# A nanobody on the helical face of an acylphosphatase

The surface this nanobody covers consists of two helical stretches and an adjoining loop on an acylphosphatase from Acidobacteriota. It mixes exposed hydrophobic side chains with charged ones, mostly arginines.

Target sequence: MHVSRRYVISGRVQGVGFRYFTQDAAVREDVCGWVRNMADGRVEVEAEGETEAVQRFEIRVRCGPPGARVDGVETTDRGVGVVSDPTPAPRRRNTGFAIR

Starting nanobody: QVQLQESGGGLVQPGGSLRLSCAASGSTSGIAALGWYRQDPGKGRELVALITWNGLTDYAGSVKGRFTISRDNAKNTVYLEMSSLKPEDTAVYYCNAEVFGLGFRLQDFWGQGTQVTVSS

Co-folded model of the target and the binder:
């Protein structure tokens, strides 16, 4: 099952490598989407993938890199896609997680 | 830069318990997460349990409620307490460290693995 979620992360989260950390976490979990710095000092993330992969990705986003302090994470579900085709071949690409 | 040494694997009957340990040494200040993965022959490594540097945990659905990850920051050691073991838990278990801070990239470091065999 696919899910799509948006996160808005508050705290000391800019200037600590958070966007790079998030992109690498997404590649690790085969999650697509993007991450950007907001003008108000927060970080915005959009993520899409298999439910368990997004959950593992989310744990890392709620933590951040060792230099960060995450004070809050606002989570919005953007939808649930049902993947009804059991595709046996692994995807090779996670070029779909960008730093904006 | 990070070396990982696992211990505690072995042979156990179904329903039994084991405790895996993984000691991290070297440049450990950038560790973002420590985890346990397992691997069946011919397959990739699958996450079993993860603990972040600030103590958040996550578990594979198949082990939730039976396995507990924890760590001792003073010893740079992560533990996996395994209970109610089933034959399908049989695998090589690998310790993993996710290290961040050098060049702002996540890098994986892996132990050599420890065999867990659950047989009836």

All structures here are computed, and every verdict on binding comes from a prediction rather than a measurement. Residues are numbered sequentially along each chain, without an antibody numbering scheme. Substitutions are always in the binder, and each design is built from and compared with the best so far, the working design.

## CDR3 and its neighbouring loops

In the starting binder, N54 in CDR2 rests against target C63, while in CDR3, F104 meets target Y20 and R105 forms a salt bridge with target D24. What is the likely effect of N54E+F104W+R105V? Likely a large loss in binding. No reliable pose emerges, so there are no new contacts to inspect. Valine cannot keep the salt bridge, but any of these substitutions could be responsible.

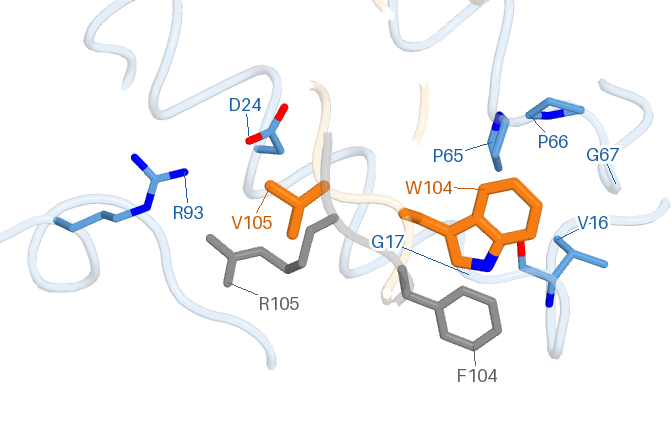
F104W and R105V near target G17, D24 and P66, with old side chains in gray, new ones in orange and target residues in blue. Dashes in these pictures mark polar contacts in a single prediction; only those that persist from model to model count as bonds in the text.

Binder A32 in CDR1 touches target F21 and P66, and L50 in CDR2 only grazes target I59 and R60. Is A32G+L50I better, worse or the same? About the same in the prediction, so the working design stays. Glycine just brushes P66 and isoleucine remains peripheral, while binder T52 and L56 pick up target I59. Alanine's methyl group apparently contributes little.

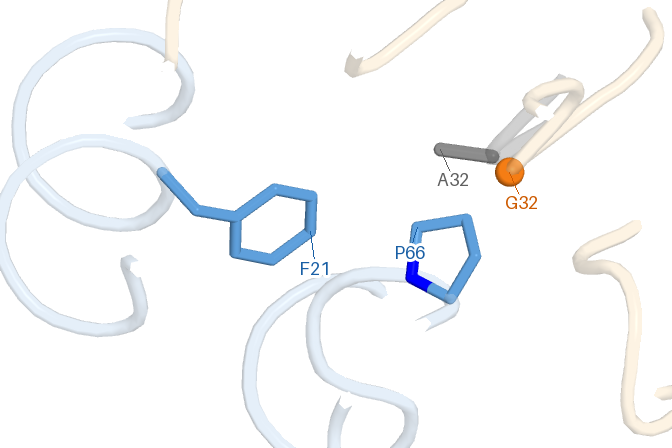
A32G beside target F21 and P66.

Binder L106 in CDR3 lies against target F21, D24 and A25, with a backbone hydrogen bond to D24. How does N54I+F104W+L106A, which also alters the contacts with target C63 and Y20, compare in affinity? It is predicted to fall short. Isoleucine and tryptophan keep those partners, but alanine hardly reaches target D24 and R28, and binder R105 loses its salt bridge. Uncovering the hydrophobic patch at F21 and A25 is a plausible cost.

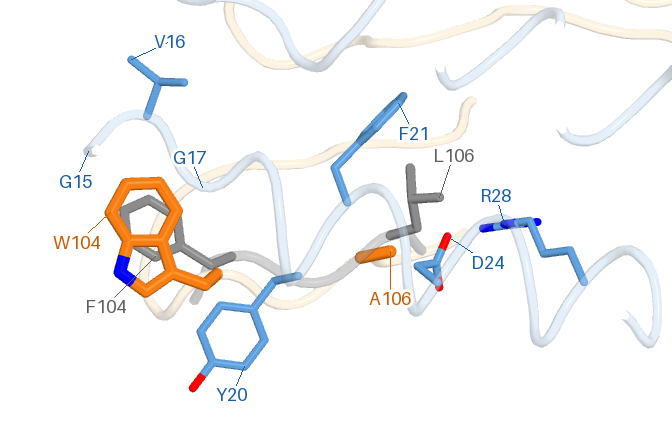
L106A and F104W near target Y20, F21, D24 and R28.

What does A32G+L106R, replacing side chains that both touch target F21, do to the strength of the complex? It weakens it greatly in the model, leaving no dependable pose. Since A32G was tolerated alongside L50I, suspicion falls on the arginine, which would bring positive charge onto a hydrophobic patch beside target R28.

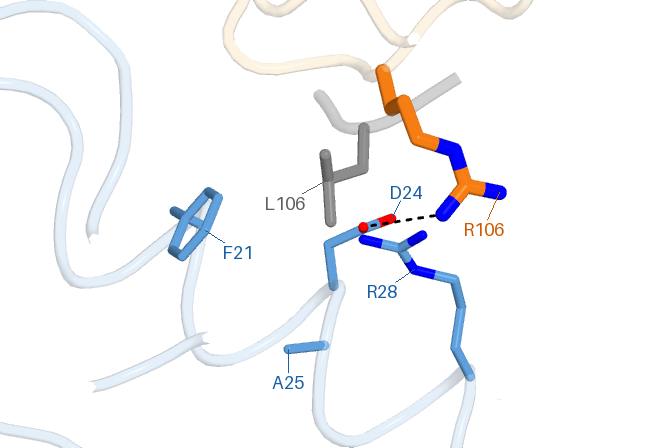
L106R near target F21, D24, A25 and R28.

## Around the target's arginines

Binder S29 in CDR1 skims target P66, L56 in CDR2 leans on target R62, and E98 in CDR3 forms salt bridges with target R28 and R60. If S29V+L56R+E98S were the only difference, would binding remain the same? No, it is expected to drop sharply, and the binder cannot be placed with confidence. Removing an acid and adding an arginine probably suits this positively charged surface poorly.

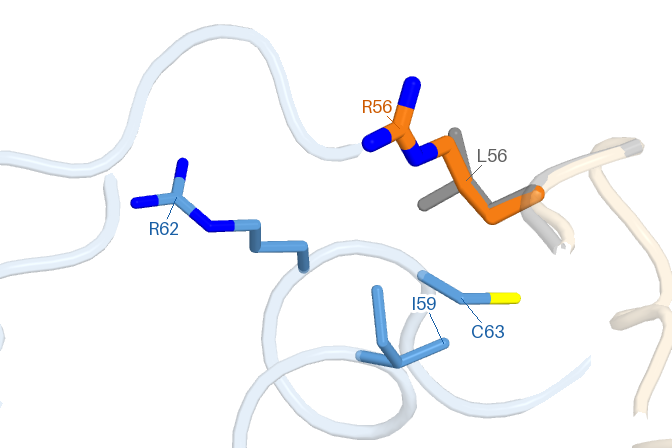
L56R, overlaid on the working design's pose, near target I59, R62 and C63.

Binder T52 in CDR2 contacts target C63, and L106 covers the patch around target F21. Is T52R+L106Q enhancing, neutral or detrimental? Strongly detrimental, by prediction, with no settled pose. Both substitutions put long polar side chains against largely nonpolar partners, which may explain the loss.

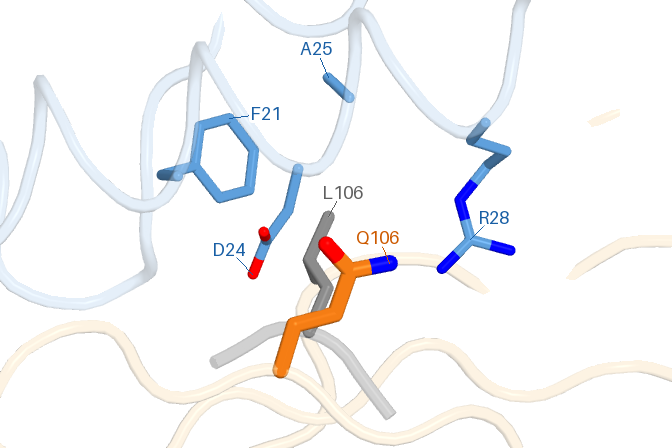
L106Q, overlaid on the working design's pose, near target F21, D24, A25 and R28.

What should we expect from L56N+E98K, which replaces the leucine beside target R62 and the glutamate between target R28 and R60? Likely a large loss in binding. The modelled pose is uncertain, but lysine would presumably turn attraction to those arginines into repulsion.

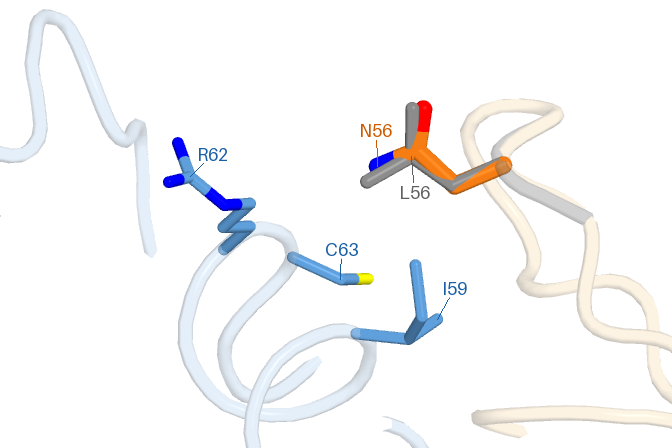
L56N, overlaid on the working design's pose, near target I59, R62 and C63.

Binder F100 in CDR3 nestles among target G17, Y20, F21, P65 and P66. Is E98W+F100Y+L106W, which also replaces the bridging glutamate and the leucine over target F21, better, worse or the same? Far worse in the prediction, without a trustworthy pose. The salt bridges from position 98 become impossible, and so much added bulk may crowd the loop.

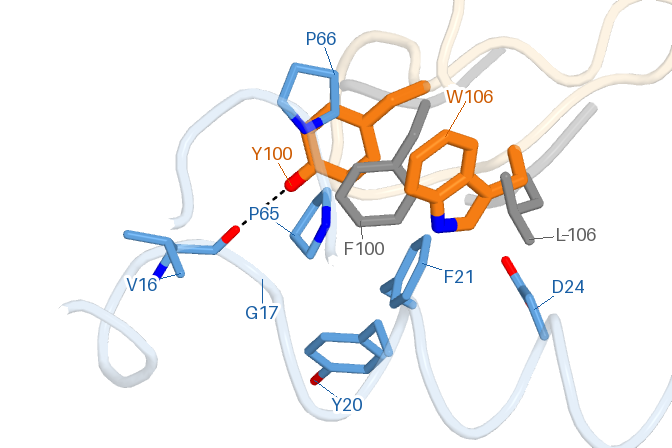
L106W and F100Y near target Y20, F21, D24, P65 and P66.

## CDR2 and the surface around target I59

In CDR2, binder L56 touches target R62 and binder D58 touches target I59. How does L56Y+D58N compare with the working design? Its predicted affinity falls short. Tyrosine spreads over target I59, R62 and C63, and asparagine meets target R56. Binder L106 gains target R28, but A32 loses target P66 and F100 loses target Y20. The local gains may come at the price of fit elsewhere.

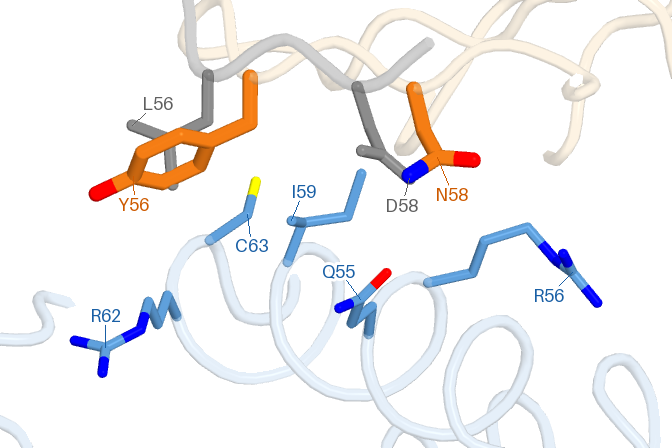
L56Y and D58N near target R56, I59, R62 and C63.

Next to that leucine on target R62, binder T57 makes only glancing contact with target I59. What does L56Y+T57I do to the complex? It is predicted to weaken it. Tyrosine now meets only I59, and isoleucine finds no steady partner. At target R28, binder L106 gains contact while E98 loses some packing. Both designs with L56Y fare worse, which suggests that the ring is unhelpful, although it is never tested alone.

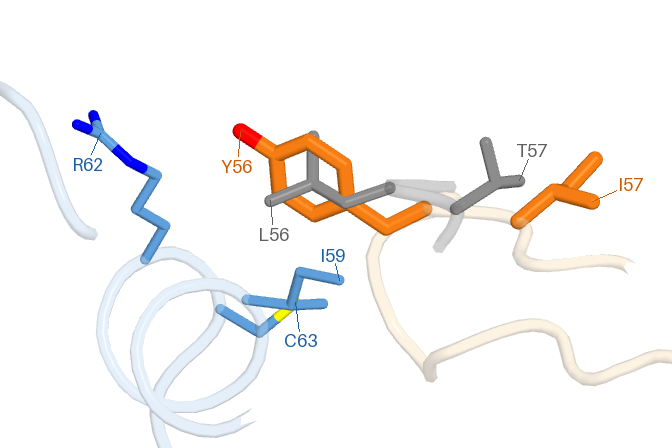
L56Y and T57I near target I59, R62 and C63.

Binder A32 touches target F21 and P66, and T52 touches target C63. Would binding remain the same with A32F+T52L? No, it is predicted to increase, and this becomes the working design. Phenylalanine reaches target F21, R60 and C63, while leucine covers I59, R60 and C63. Binder L56 gains target I59, and both F100 and F104 leave target Y20. Together, the larger hydrophobic side chains probably fill space that was loosely occupied, including along the nonpolar stem of R60.

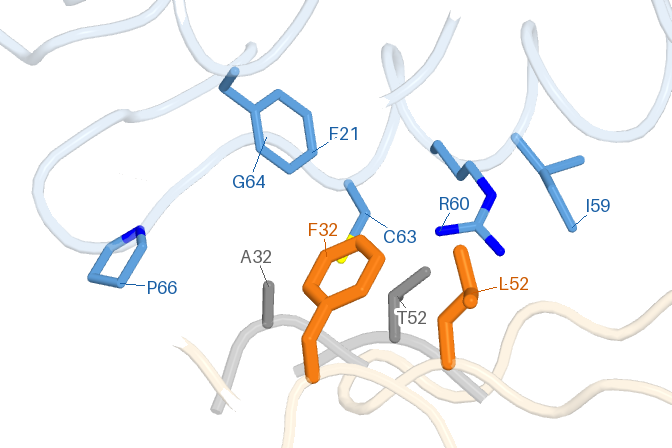
A32F and T52L near target F21, I59, R60 and C63.

In this new background, binder W53 in CDR2 contacts target C63, D58 contacts target R56, and L106 lies against target R28, hydrogen bonding to it through the backbone. Is W53R+D58Y+L106F enhancing, neutral or detrimental? Enhancing, in the model, and all three substitutions are carried forward. Arginine keeps C63 and hydrogen bonds to the backbone of target G64 and P65. Tyrosine lies against target E52 and R56 and hydrogen bonds to both. Phenylalanine spans target F21, D24, A25 and R28, with a backbone hydrogen bond to D24. Each could help, and the credit cannot be divided.

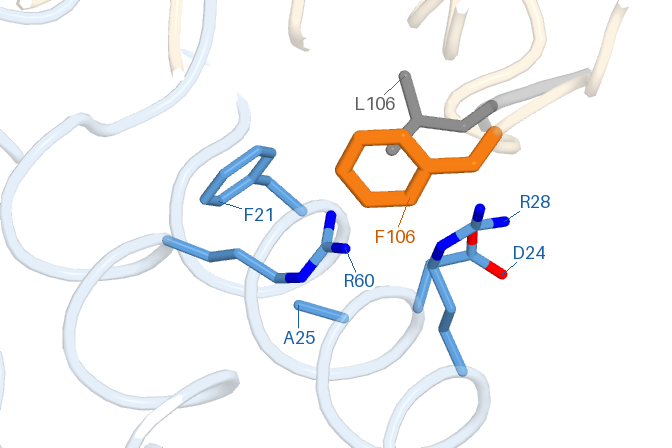
L106F near target F21, D24, A25 and R28.

Binder Y58 now has those hydrogen bonds to target E52 and R56, and binder R105 rests against target D24. What is the likely effect of Y58F+R105G? Likely a gain in binding, and this is the new working design. Phenylalanine lies along target E52, Q55 and R56, while glycine scarcely reaches D24. Binder framework residue G61 gains a backbone hydrogen bond to target E52, and F100 picks up target D24, although F106 loses its hydrogen bond there and F104 leaves target Y20. The ring at 58 seems to matter more than its hydroxyl, and glycine may let CDR3 settle differently.

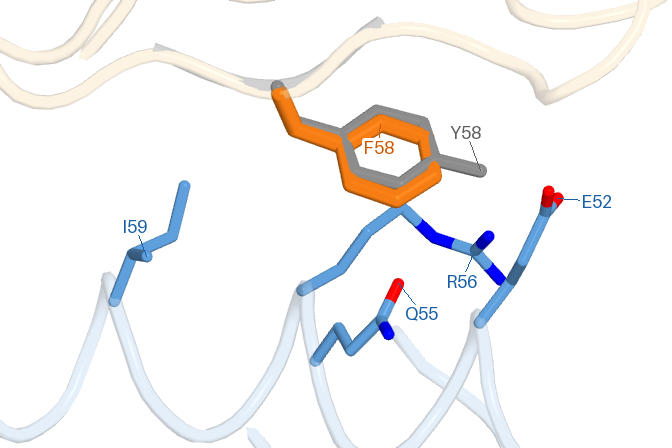
Y58F near target E52, Q55, R56 and I59.

## Target C63 and the F21 patch

Binder F32 sits against target F21, R60 and C63, and N54 also touches C63. Is F32W+N54W better, worse or the same? Worse in the prediction. W32 keeps those partners, adds target P66 and hydrogen bonds to the backbone of target G64, while W54 stays on C63. Binder R53, however, loses its own bond to G64. The new bond may merely replace the old, and the contacts do not fully explain the decline.

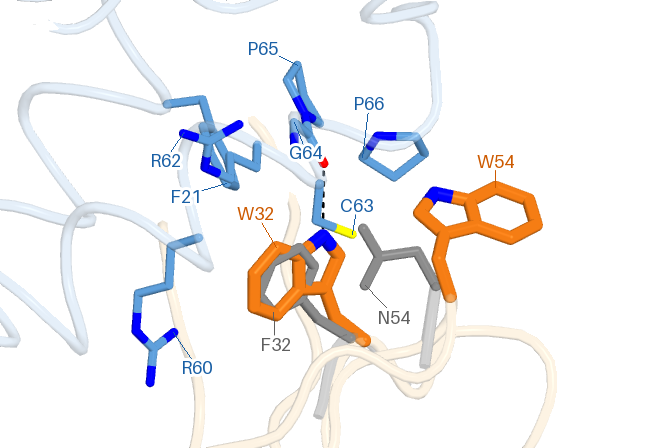
F32W and N54W near target F21, R60, C63, G64 and P66.

How does F32Y+E98Q, altering the ring against target F21, R60 and C63 and the salt bridges to target R28 and R60, compare in affinity? It is predicted to match the working design closely and is not adopted. Tyrosine hydrogen bonds to the backbone of target R60 and G64, and binder R53 again loses its bond to G64. Glutamine holds R28 and R60 through hydrogen bonds. A neutral polar partner may therefore suffice at 98, unless the tyrosine is offsetting a loss.

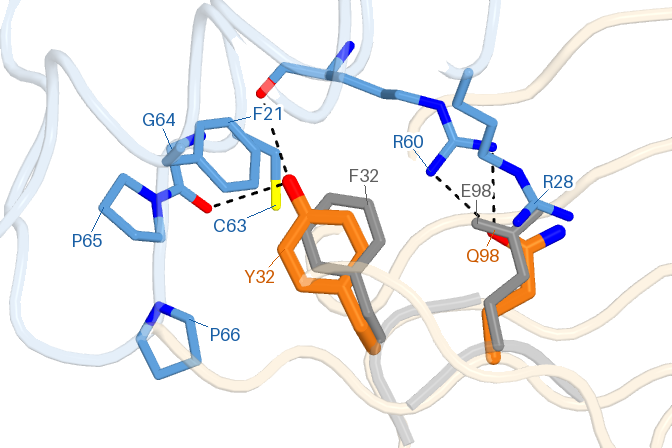
F32Y and E98Q near target F21, R28, R60 and G64.

Binder N54 touches target C63, and F106 spans target F21, D24, A25 and R28. What does N54T+F106I do to the strength of the complex? It weakens it severely in the model. Threonine keeps C63, and binder R53 gains a hydrogen bond to that residue's backbone, but isoleucine only grazes target R28 and R60, and binder F100 loses target D24. The vacated patch is the likelier cause, suggesting that shape matters at 106 as well as hydrophobicity.

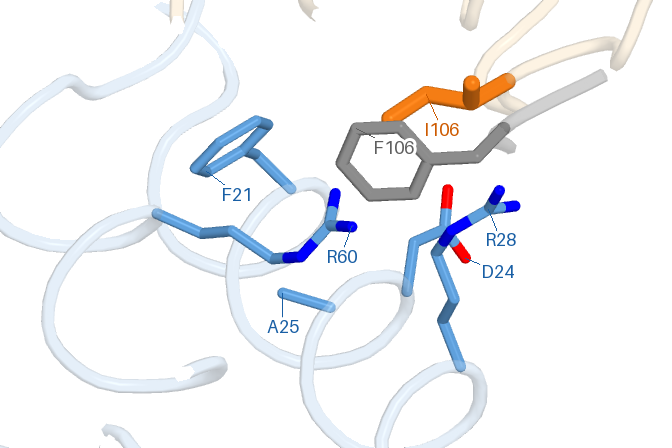
F106I near target F21, D24, A25, R28 and R60.

## What this surface wants

The best design overall is the one produced by Y58F+R105G. Relative to the start it carries A32F+T52L+W53R+D58F+R105G+L106F, and it is predicted to bind far better, with a confidently modelled interface.

Final nanobody: QVQLQESGGGLVQPGGSLRLSCAASGSTSGIFALGWYRQDPGKGRELVALILRNGLTFYAGSVKGRFTISRDNAKNTVYLEMSSLKPEDTAVYYCNAEVFGLGFGFQDFWGQGTQVTVSS

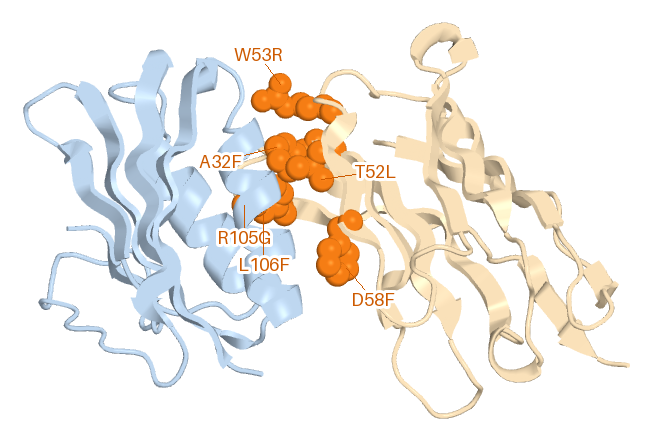
The whole final complex, with the target in pale blue, the binder in pale orange and side chains that differ from the start as orange spheres.

The predictions favor hydrophobic cover across both helical stretches. Binder phenylalanines at 32, 100 and 106 surround target F21, leucines at 52 and 56 meet target I59, and phenylalanine at 58 lies along target E52, Q55 and R56. Polar residues complete the fit: binder E98 pairs with target R28 and R60, binder D108 pairs with R28, and binder R53 hydrogen bonds to the backbone of the target's loop. Glutamine at 98 appears tolerable alongside Y32, and arginine at 105 seems dispensable.

The predictions argue against small, polar, β-branched or oversized residues at binder position 106, against lysine, serine or tryptophan at 98, and against arginine at 52. Every design that replaces binder N54 or L56 also fares worse. Because substitutions always come in groups, these preferences remain inferences. Extra contacts alone do not ensure a predicted gain, and the favored designs pair well-fitted hydrophobic side chains with partners for the target's arginines.